Researcher: The target is the Escherichia coli co-chaperone HscB: MDYFTLFGLPARYQLDTQALSLRFQDLQRQYHPDKFASGSQAEQLAAVQQSATINQAWQTLRHPLMRAEYLLSLHGFDLASEQHTVRDTAFLMEQLELREELDEIEQAKDEARLESFIKRVKKMFDTRHQLMVEQLDNETWDAAADTVRKLRFLDKLRSSAEQLEEKLLDF

The starting nanobody is: EVQLVESGGGLVQPGRSLTLSCAASGSTSSADIDGWYRQAPGKQRELVAAISGELTYYADSVKGRFTISRDNAKNSIYLQMNSLRPEDTALYYCARLPYNPGLPLYWGQGTQVTVSS

Structure prediction before any mutation:
């Protein structure tokens, strides 16, 4: 049983987040270990295991990139265990340019340039996120997997830049 | 922690060939990007060639003349430079860009290539 089926939702990226949250609350109440306290040891263990599965499914489907990765895994793309290889020359160049720029900013401790860099990386992420949504809606799974790989890089890059920003602001 | 040491630079005549070598120490990942950069006097440092897995990139100014390769067993990166021109004169740097953007870029010390008649 996949996580979409567990929540009674269609297996697609764009889902009703209100319905997801309400269904999660229902499942948590239904399988709360307290409801099985007078049951057998086997029934109590099964309730704990089901509650853990519901929580894992919730955490997966509520997070945009985790949801996309999970949906892709249902279609034969296991990005979570995949080696992180560069797949095209344009993305290779983008990685090189962005990494060089962040390194220059760090060496110069240039706070204003760092702020602009973070905004630009966020915009690059948002553009590709919109592309991913279209690709997943059109069921172009191979193209969507490629876009998700790029989004994972941009997300990590933004996190690294924000950590640098915090470091510079402490002084 | 990665250390990079370039070798193979020198003075050569136009039209001749050189092979630059970069010995890397420390751990490596197939997702890392290895590159050769050059900086001519009075100019900004520019990317010449890059390699990640089987994917390669070449600057237009060197395409067809230069070849980047990687020997994973020796943890070494090479730049074969053919048909050298005076405008290829520069300090050449090896670089490693770890897949994890939280890790720093690693740069070698550079090796000088001078193409002169």
């Amino acid at each position: 049983m996949d996580y979409f089926t567990l929540f009674g939702l269609p297996a697609r990226y764009q889902l009703d987040t209100q319905a997801l949250s309400l269904r999660f609350q229902d499942l948590q109440r239904q399988y709360h270990p307290d409801k099985f306290a007078s049951g057998s040891q086997a029934e109590q263990l099964a309730a704990v295991q089901q509650s853990a599965t519901i929580n894992q499914a919730w955490q997966t489907l509520r997070h945009p990139l985790m949801r996309a990765e999970y949906l892709l895994s249902l279609h034969g793309f296991d990005l979570a265990s995949e080696q992180h290889t560069v797949r095209d020359t344009a993305f290779l160049m983008e990685q090189l340019e962005l990494r060089e720029e962040l390194d220059e900013i760090e060496q110069a401790k240039d706070e204003a340039r760092l702020e602009s860099f973070i905004k630009r990386v966020k915009k690059m992420f948002d553009t590709r996120h919109q592309l991913m949504v279209e690709q997943l809606d059109n069921e172009t799974w191979d193209a969507a997997a490629d876009t998700v790989r790029k989004l994972r890089f941009l997300d990590k890059l933004r996190s690294s830049a924000e950590q640098l920003e915090e470091k510079l602001l402490d002084f | 922690e990665v250390q990079l040491v370039e070798s193979g630079g020198g003075l050569v005549q136009p039209g001749r060939s050189l092979t630059l070598s970069c010995a890397a120490s420390g751990s490596t990942s197939s997702a890392d990007i290895d590159g050769w950069y050059r900086q001519a006097p009075g100019k900004q440092r520019e990317l010449v060639a890059a390699i990640s897995g089987e994917l390669t990139y070449y600057a237009d100014s060197v395409k067809g003349r230069f070849t980047i390769s990687r020997d994973n067993a020796k943890n070494s990166i090479y730049l074969q430079m053919n048909s050298l021109r005076p405008e290829d004169t520069a300090l050449y740097y090896c670089a490693r860009l770890p897949y994890n953007p939280g890790l720093p870029l690693y740069w070698g010390q550079g090796t000088q290539v001078t193409v002169s008649s």

Modeller: All structures and binding effects here are computed predictions that would need testing by experiment.

Researcher: The binder's N100, in CDR3, only grazes HscB's R99. Does N100→Y leave binding unchanged?

Modeller: Yes, predicted binding is about the same. The tyrosine hydrogen-bonds to HscB's E82, but contacts lost at target H84 and L96 may offset that.

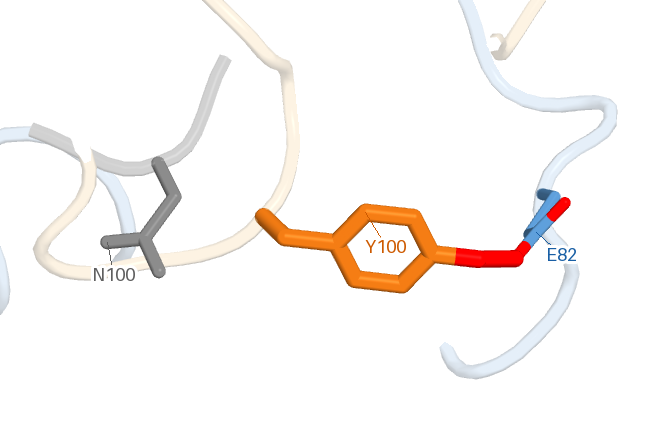
N100→Y beside target E82, with the old side chain gray, the new one orange and the target blue. These views use one predicted model apiece and draw its polar contacts as dashes; the text counts only contacts that most of the models share.

Researcher: In CDR1, A31 touches HscB's H84. In CDR3, P104 brushes target R99, and L105 lies against target R99, E100 and D103. Does A31→S + P104→V + L105→K strengthen or weaken the complex?

Modeller: It probably weakens it, by prediction. No reliable pose emerges, and no single substitution can be blamed.

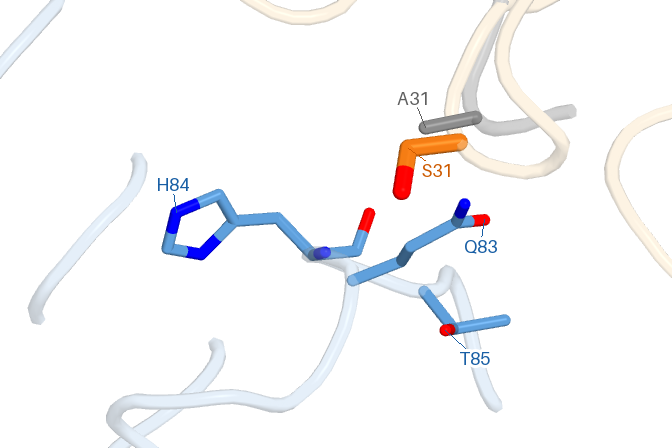
A31→S with target Q83, H84 and T85.

Researcher: CDR3's P101 nestles against HscB's R99, F153, K156 and L157. Does P101→N make the binder less effective?

Modeller: Yes, it is predicted to bind less well, with no dependable pose. A polar amide may suit that partly hydrophobic patch poorly.

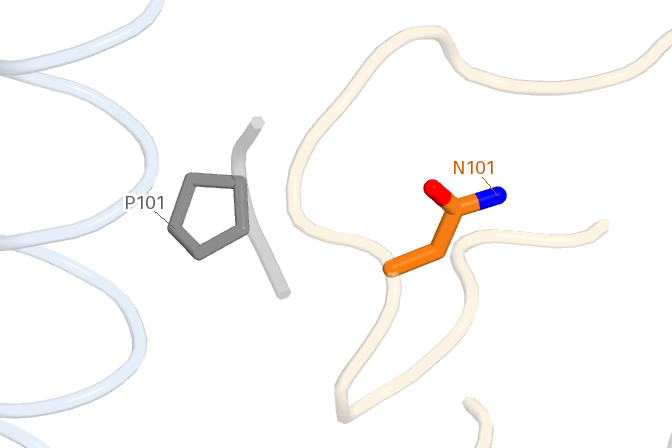
P101→N, with the old binder laid onto the new pose and no target residue close enough to draw.

Researcher: Is complex formation favoured or disfavoured by N100→W, replacing the asparagine that skims target R99?

Modeller: Neither, as modelled. The tryptophan rests on HscB's K156 and CDR3 gains backbone hydrogen bonds, but framework Y37 loses its hold on target E100, perhaps cancelling the benefit.

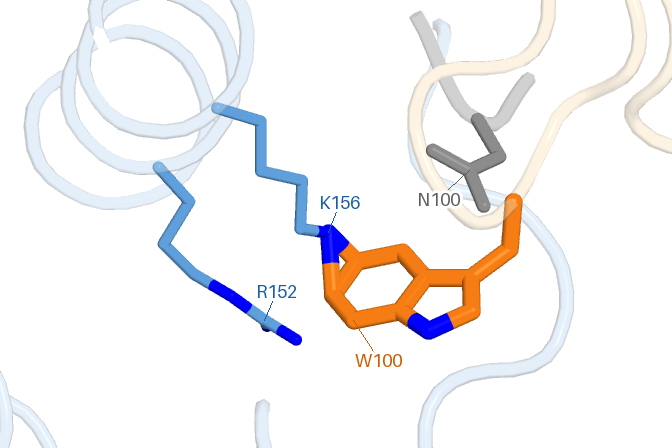
N100→W with target R152 and K156.

Researcher: CDR2's A50 just reaches HscB's L92 and L96. Would swapping the incumbent for the A50→M candidate improve our hit?

Modeller: No, it is a predicted setback, with no settled pose. There may be too little room for methionine against that helix.

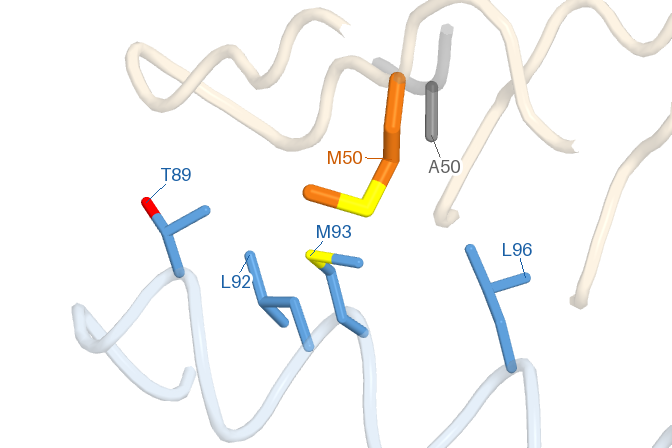
A50→M with target T89, L92, M93 and L96.

Researcher: Back at N100, on the fringe of target R99: is binding up, down or flat after N100→L?

Modeller: Flat, by prediction. Leucine finds no steady partner. With tyrosine and tryptophan also neutral, this side chain seems to matter little.

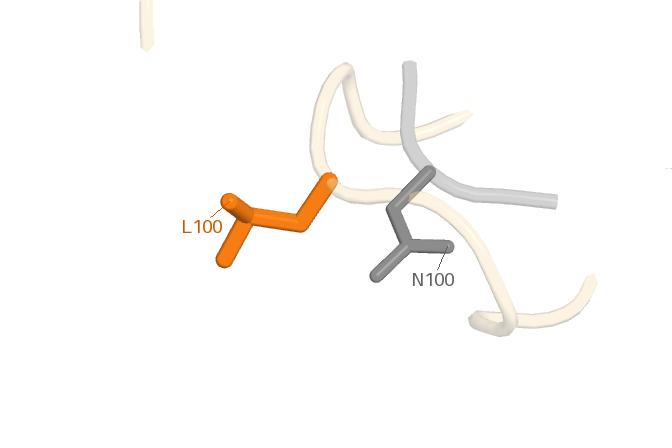
N100→L, with no target residue close enough to draw.

Researcher: CDR2's L55 contacts HscB's V86 and D88, CDR3's L97 contacts its L96 and R99, and N100 grazes that arginine. Does L55→G + L97→M + N100→Q leave binding unchanged?

Modeller: No, computed binding goes down, and the pose is uncertain. Losing either leucine's packing could be responsible, but the effects aren't separated.

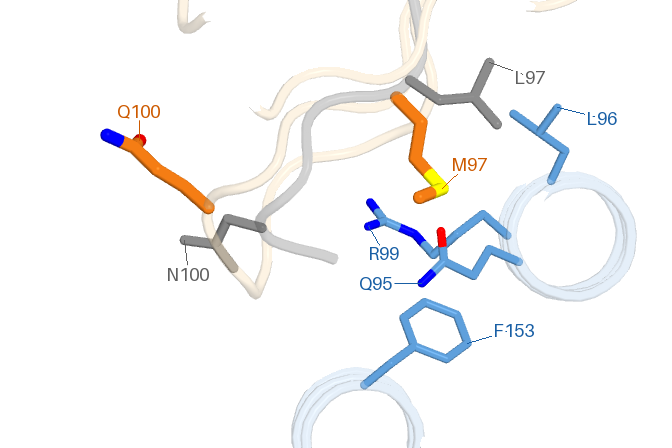
L97→M + N100→Q with target Q95, L96, R99 and F153.

Researcher: CDR1's I33 sits among HscB's V86, L92, Q95 and L96. Does I33→L strengthen or weaken the complex?

Modeller: It weakens the predicted complex, leaving no trustworthy pose. Leucine matches isoleucine in size and greasiness, so shape probably matters here.

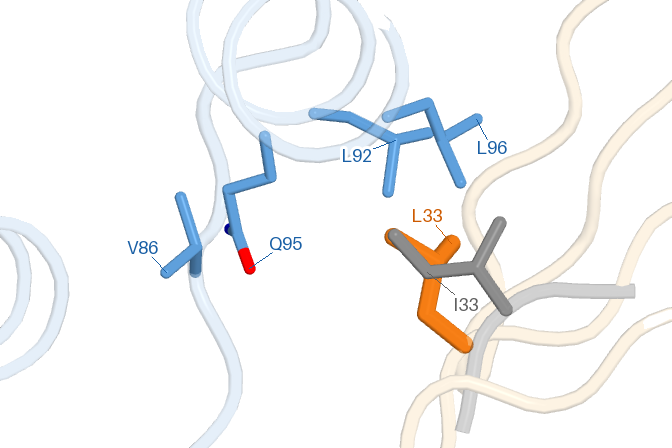
I33→L with target V86, L92, Q95 and L96.

Researcher: Does I33→V, in that same cluster, make the binder less effective?

Modeller: Yes, weaker binding is expected, again without a clear pose. Valine keeps the branching but lacks a carbon, suggesting that isoleucine's reach matters too.

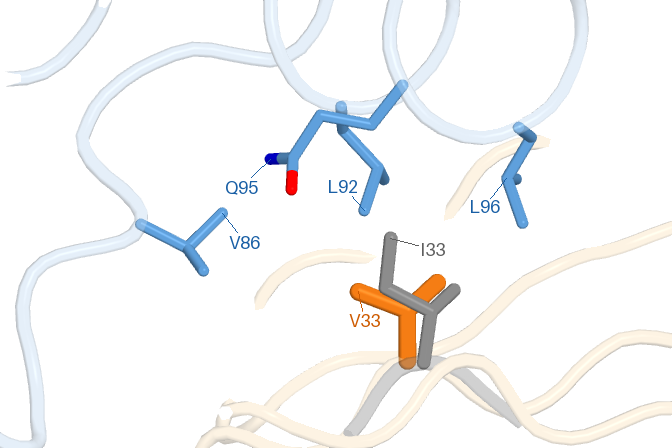
I33→V with target V86, L92, Q95 and L96.

Researcher: I33 fills that cluster, N100 brushes target R99, and the backbone of CDR3's G102 hydrogen-bonds to target S160. Is complex formation favoured or disfavoured by I33→T + N100→W + G102→K?

Modeller: Disfavoured, as computed, and the placement is unreliable. That fits the sensitivity of I33, though lysine could also disturb the loop.

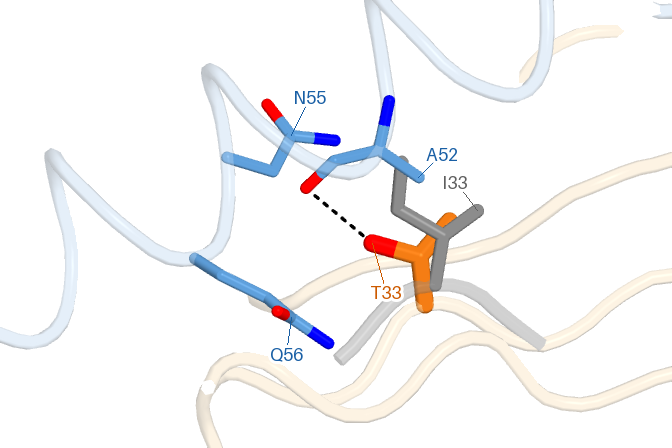
I33→T with target A52, N55 and Q56, the old binder laid onto the new pose.

Researcher: L55 leans on V86 and D88 in an HscB loop. Would swapping the incumbent for the L55→V candidate improve our hit?

Modeller: Yes, it is a large predicted improvement and becomes the incumbent. Valine keeps those partners and adds target R87 and L92. The binder's T56 backbone now hydrogen-bonds to target T89, and its S30 to the backbone of target Q83, although contacts with target H84 go. The shorter side chain plausibly lets CDR2 sit closer.

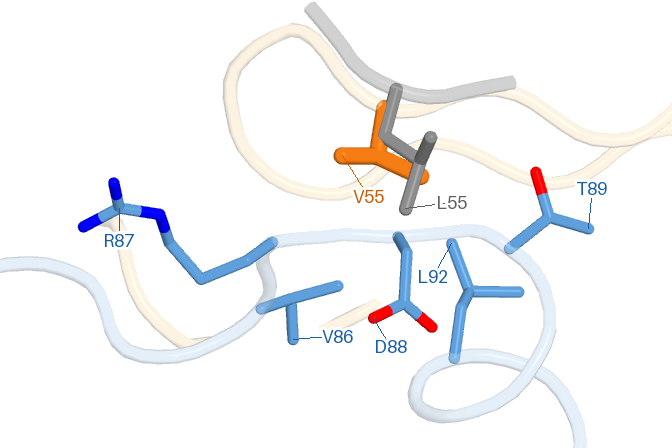
L55→V with target V86, R87, D88, T89 and L92.

Researcher: With V55 seated there, A31 grazes target Q83, while P101 touches target R99, K156, L157 and S160, its backbone hydrogen-bonding to the arginine. Up, down or flat after A31→D + V55→F + P101→G?

Modeller: Predicted binding is sharply down, with no credible pose. Phenylalanine may be too bulky where valine beats leucine, but this candidate doesn't isolate it.

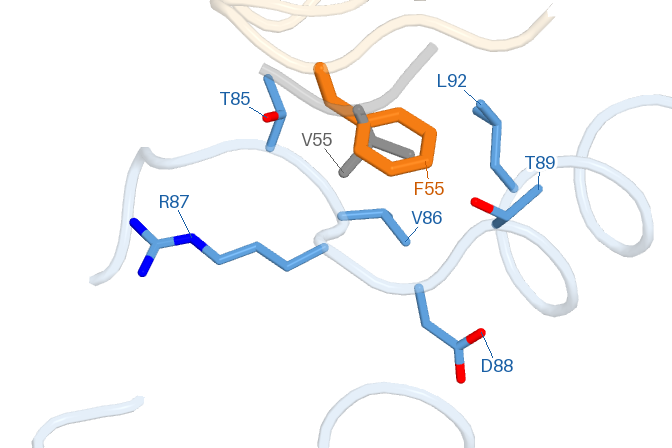
V55→F with target T85, V86, R87, D88, T89 and L92.

Researcher: Does P101→G alone, removing the ring from that patch around target K156, leave binding unchanged?

Modeller: Yes, essentially unchanged in the prediction. Glycine hardly touches the patch, but neighbouring binder residues gain hydrogen bonds to target R99 and K156, which may compensate. So the ring seems dispensable, and the preceding drop more likely involves A31→D or V55→F.

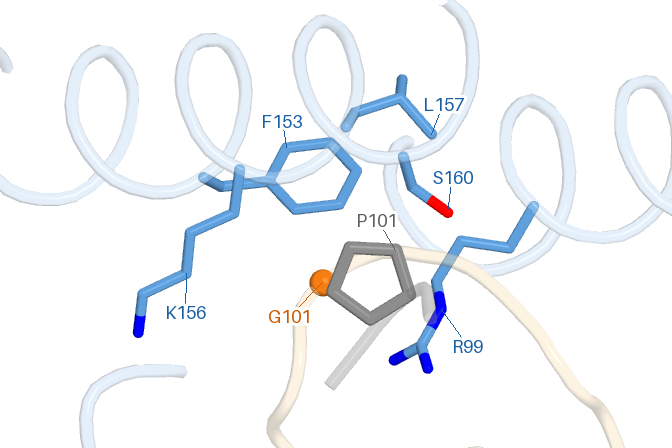
P101→G with target R99, F153, K156, L157 and S160.

Researcher: CDR2's S52 touches HscB's V86, N100 skims its R99, and P101 still occupies that patch. Does S52→Q + N100→G + P101→G strengthen or weaken the complex?

Modeller: It strengthens the modelled complex, and all three substitutions join the incumbent. Q52 lies against target T85 and L92 and hydrogen-bonds to target Q95. G100 makes only glancing contact, while G101 keeps the backbone bond to target R99. Glutamine's reach is a plausible cause, though the paired glycines may contribute.

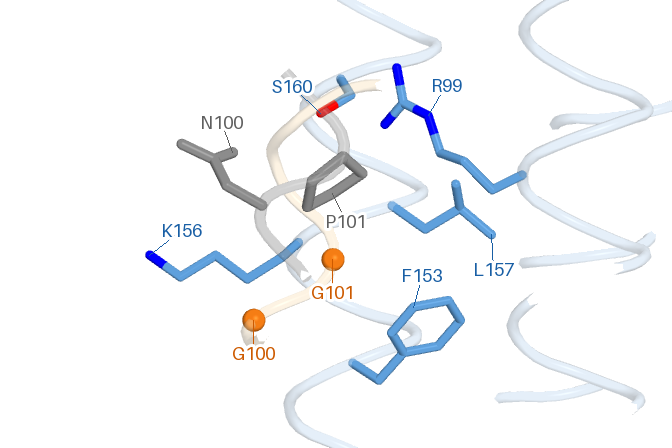
N100→G + P101→G with target R99, F153, K156, L157 and S160.

Researcher: CDR1's S30 now only brushes HscB's Q83. Does S30→P make the binder less effective?

Modeller: No, it is predicted to be slightly more effective, and is carried forward. Proline rests against target E82 and may also steady CDR1.

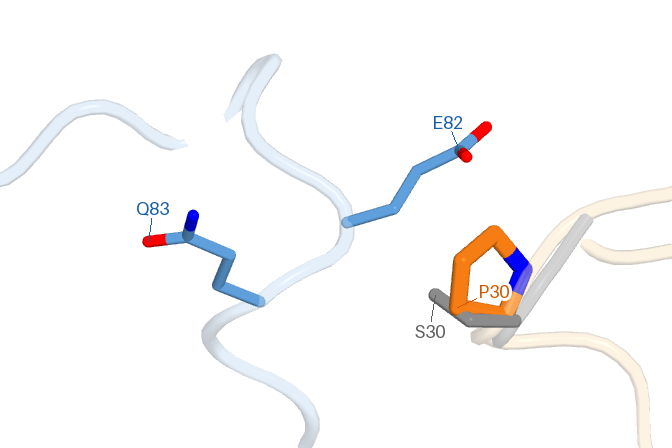
S30→P with target E82 and Q83.

Researcher: Q52 engages target T85, L92 and Q95, CDR2's Y57 covers target T89 and M93, and CDR3's Y99 has no steady partner. Is complex formation favoured or disfavoured by Q52→T + Y57→I + Y99→D?

Modeller: Probably disfavoured, with a shift in the predicted pose. T52 touches target V86 and L92 without bonding to Q95, I57 meets target L92 and M93, and D99 stays unengaged. Losing that hydrogen bond, or framework L47's contact with target M93, could matter.

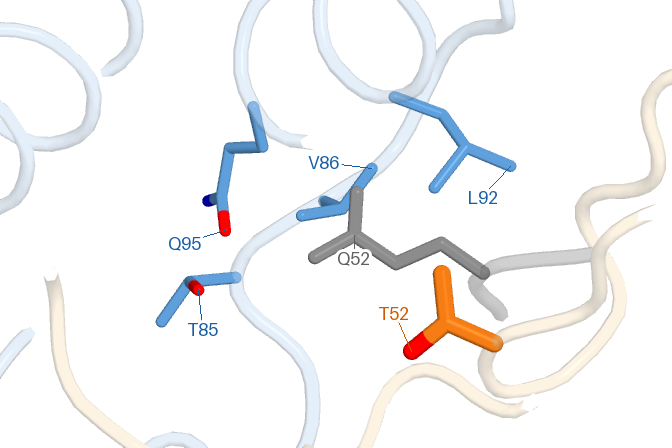
Q52→T with target T85, V86, L92 and Q95.

Researcher: CDR2's E54 forms a salt bridge with HscB's R87. In CDR3, P98 has no lasting contact and P104 grazes target R99 and D103. Would swapping the incumbent for E54→D + P98→V + P104→T improve our hit?

Modeller: No, a setback is predicted. Aspartate keeps the bridge, and neither V98 nor T104 engages HscB. G101 loses its bond to target R99, so removing the prolines may unsettle CDR3, though neither change is isolated.

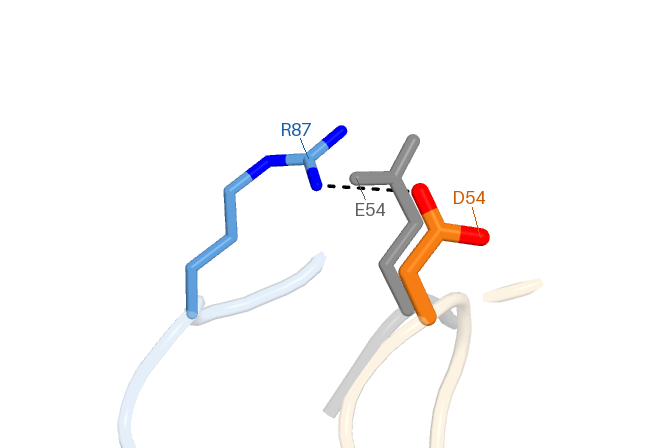
E54→D with target R87.

Researcher: L105 lies against HscB's E100, with its backbone hydrogen-bonded to target D103. Up, down or flat after L105→F?

Modeller: Far down, as computed. Phenylalanine settles on target L96 and R99 instead, and Y37 loses both its packing and its hydrogen bond with target E100. The larger ring seems to disrupt that part of the interface.

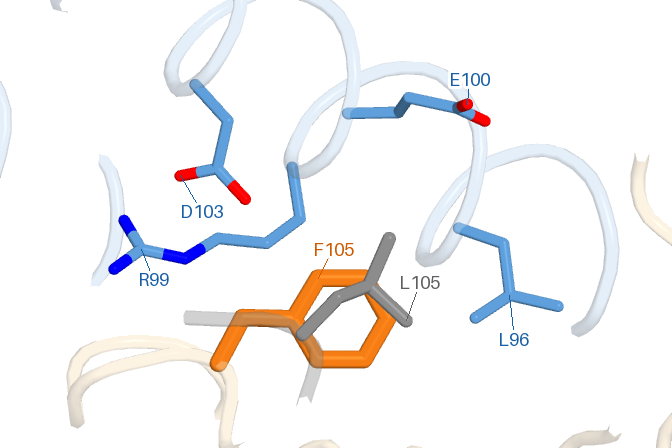
L105→F with target L96, R99, E100 and D103.

Researcher: E54 pairs with target R87, G102's backbone bonds to target S160, and P104 skims target R99 and D103. Does E54→D + G102→P + P104→T leave binding unchanged?

Modeller: No, predicted binding falls. The salt bridge survives, but P102 merely brushes target K156, T104 has no steady partner, and Q52 and V55 come off target L92. Proline may prevent the backbone geometry needed to reach S160. However, E54→D and P104→T also appear in an earlier setback, so they remain suspects.

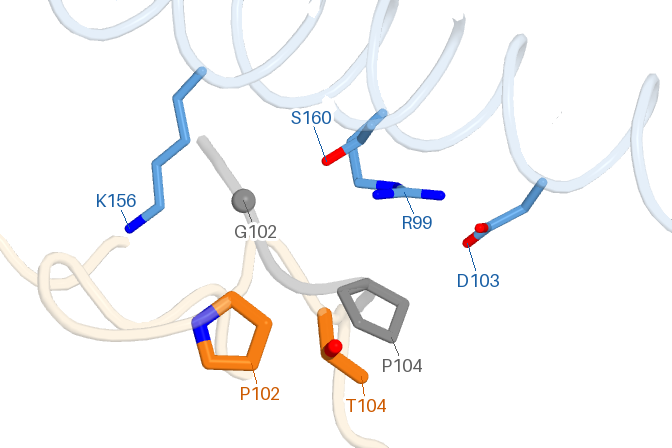
G102→P + P104→T with target R99, D103, K156 and S160.

Researcher: Which candidate ranks highest overall?

Modeller: The one carrying S30→P + S52→Q + L55→V + N100→G + P101→G, which has a confidently modelled interface and is predicted to bind far better than the start: EVQLVESGGGLVQPGRSLTLSCAASGSTSPADIDGWYRQAPGKQRELVAAIQGEVTYYADSVKGRFTISRDNAKNSIYLQMNSLRPEDTALYYCARLPYGGGLPLYWGQGTQVTVSS

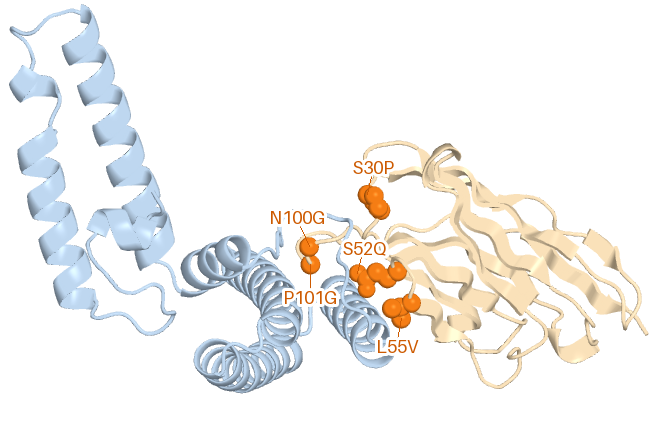
The final complex, with HscB pale blue, the binder pale orange and side chains that differ from the start as orange spheres.

Researcher: What does HscB want from a binder?

Modeller: The predictions favour closely fitted hydrophobic side chains along the target helix bearing L92, M93 and L96. The clearest preferences are isoleucine at binder position 33 and compact valine at 55, with L47, Y57 and L97 completing that surface. Farther along, the binder's L105 and Y37 hold target E100.

Polar contacts surround this core: binder Q52 to target Q95, binder E54 to target R87, and the backbone of CDR3 residues 101 to 103 to target R99 and S160. Proline at binder position 30 adds a little beside target E82. Binder position 100 tolerates varied side chains, and 101 accepts proline or glycine.

The predictions argue against leucine or valine at 33, methionine at 50, asparagine at 101 and especially phenylalanine at 105. Adding an aromatic ring at 55 or replacing G102 or P104 also looks risky, though that evidence comes only from combined substitutions.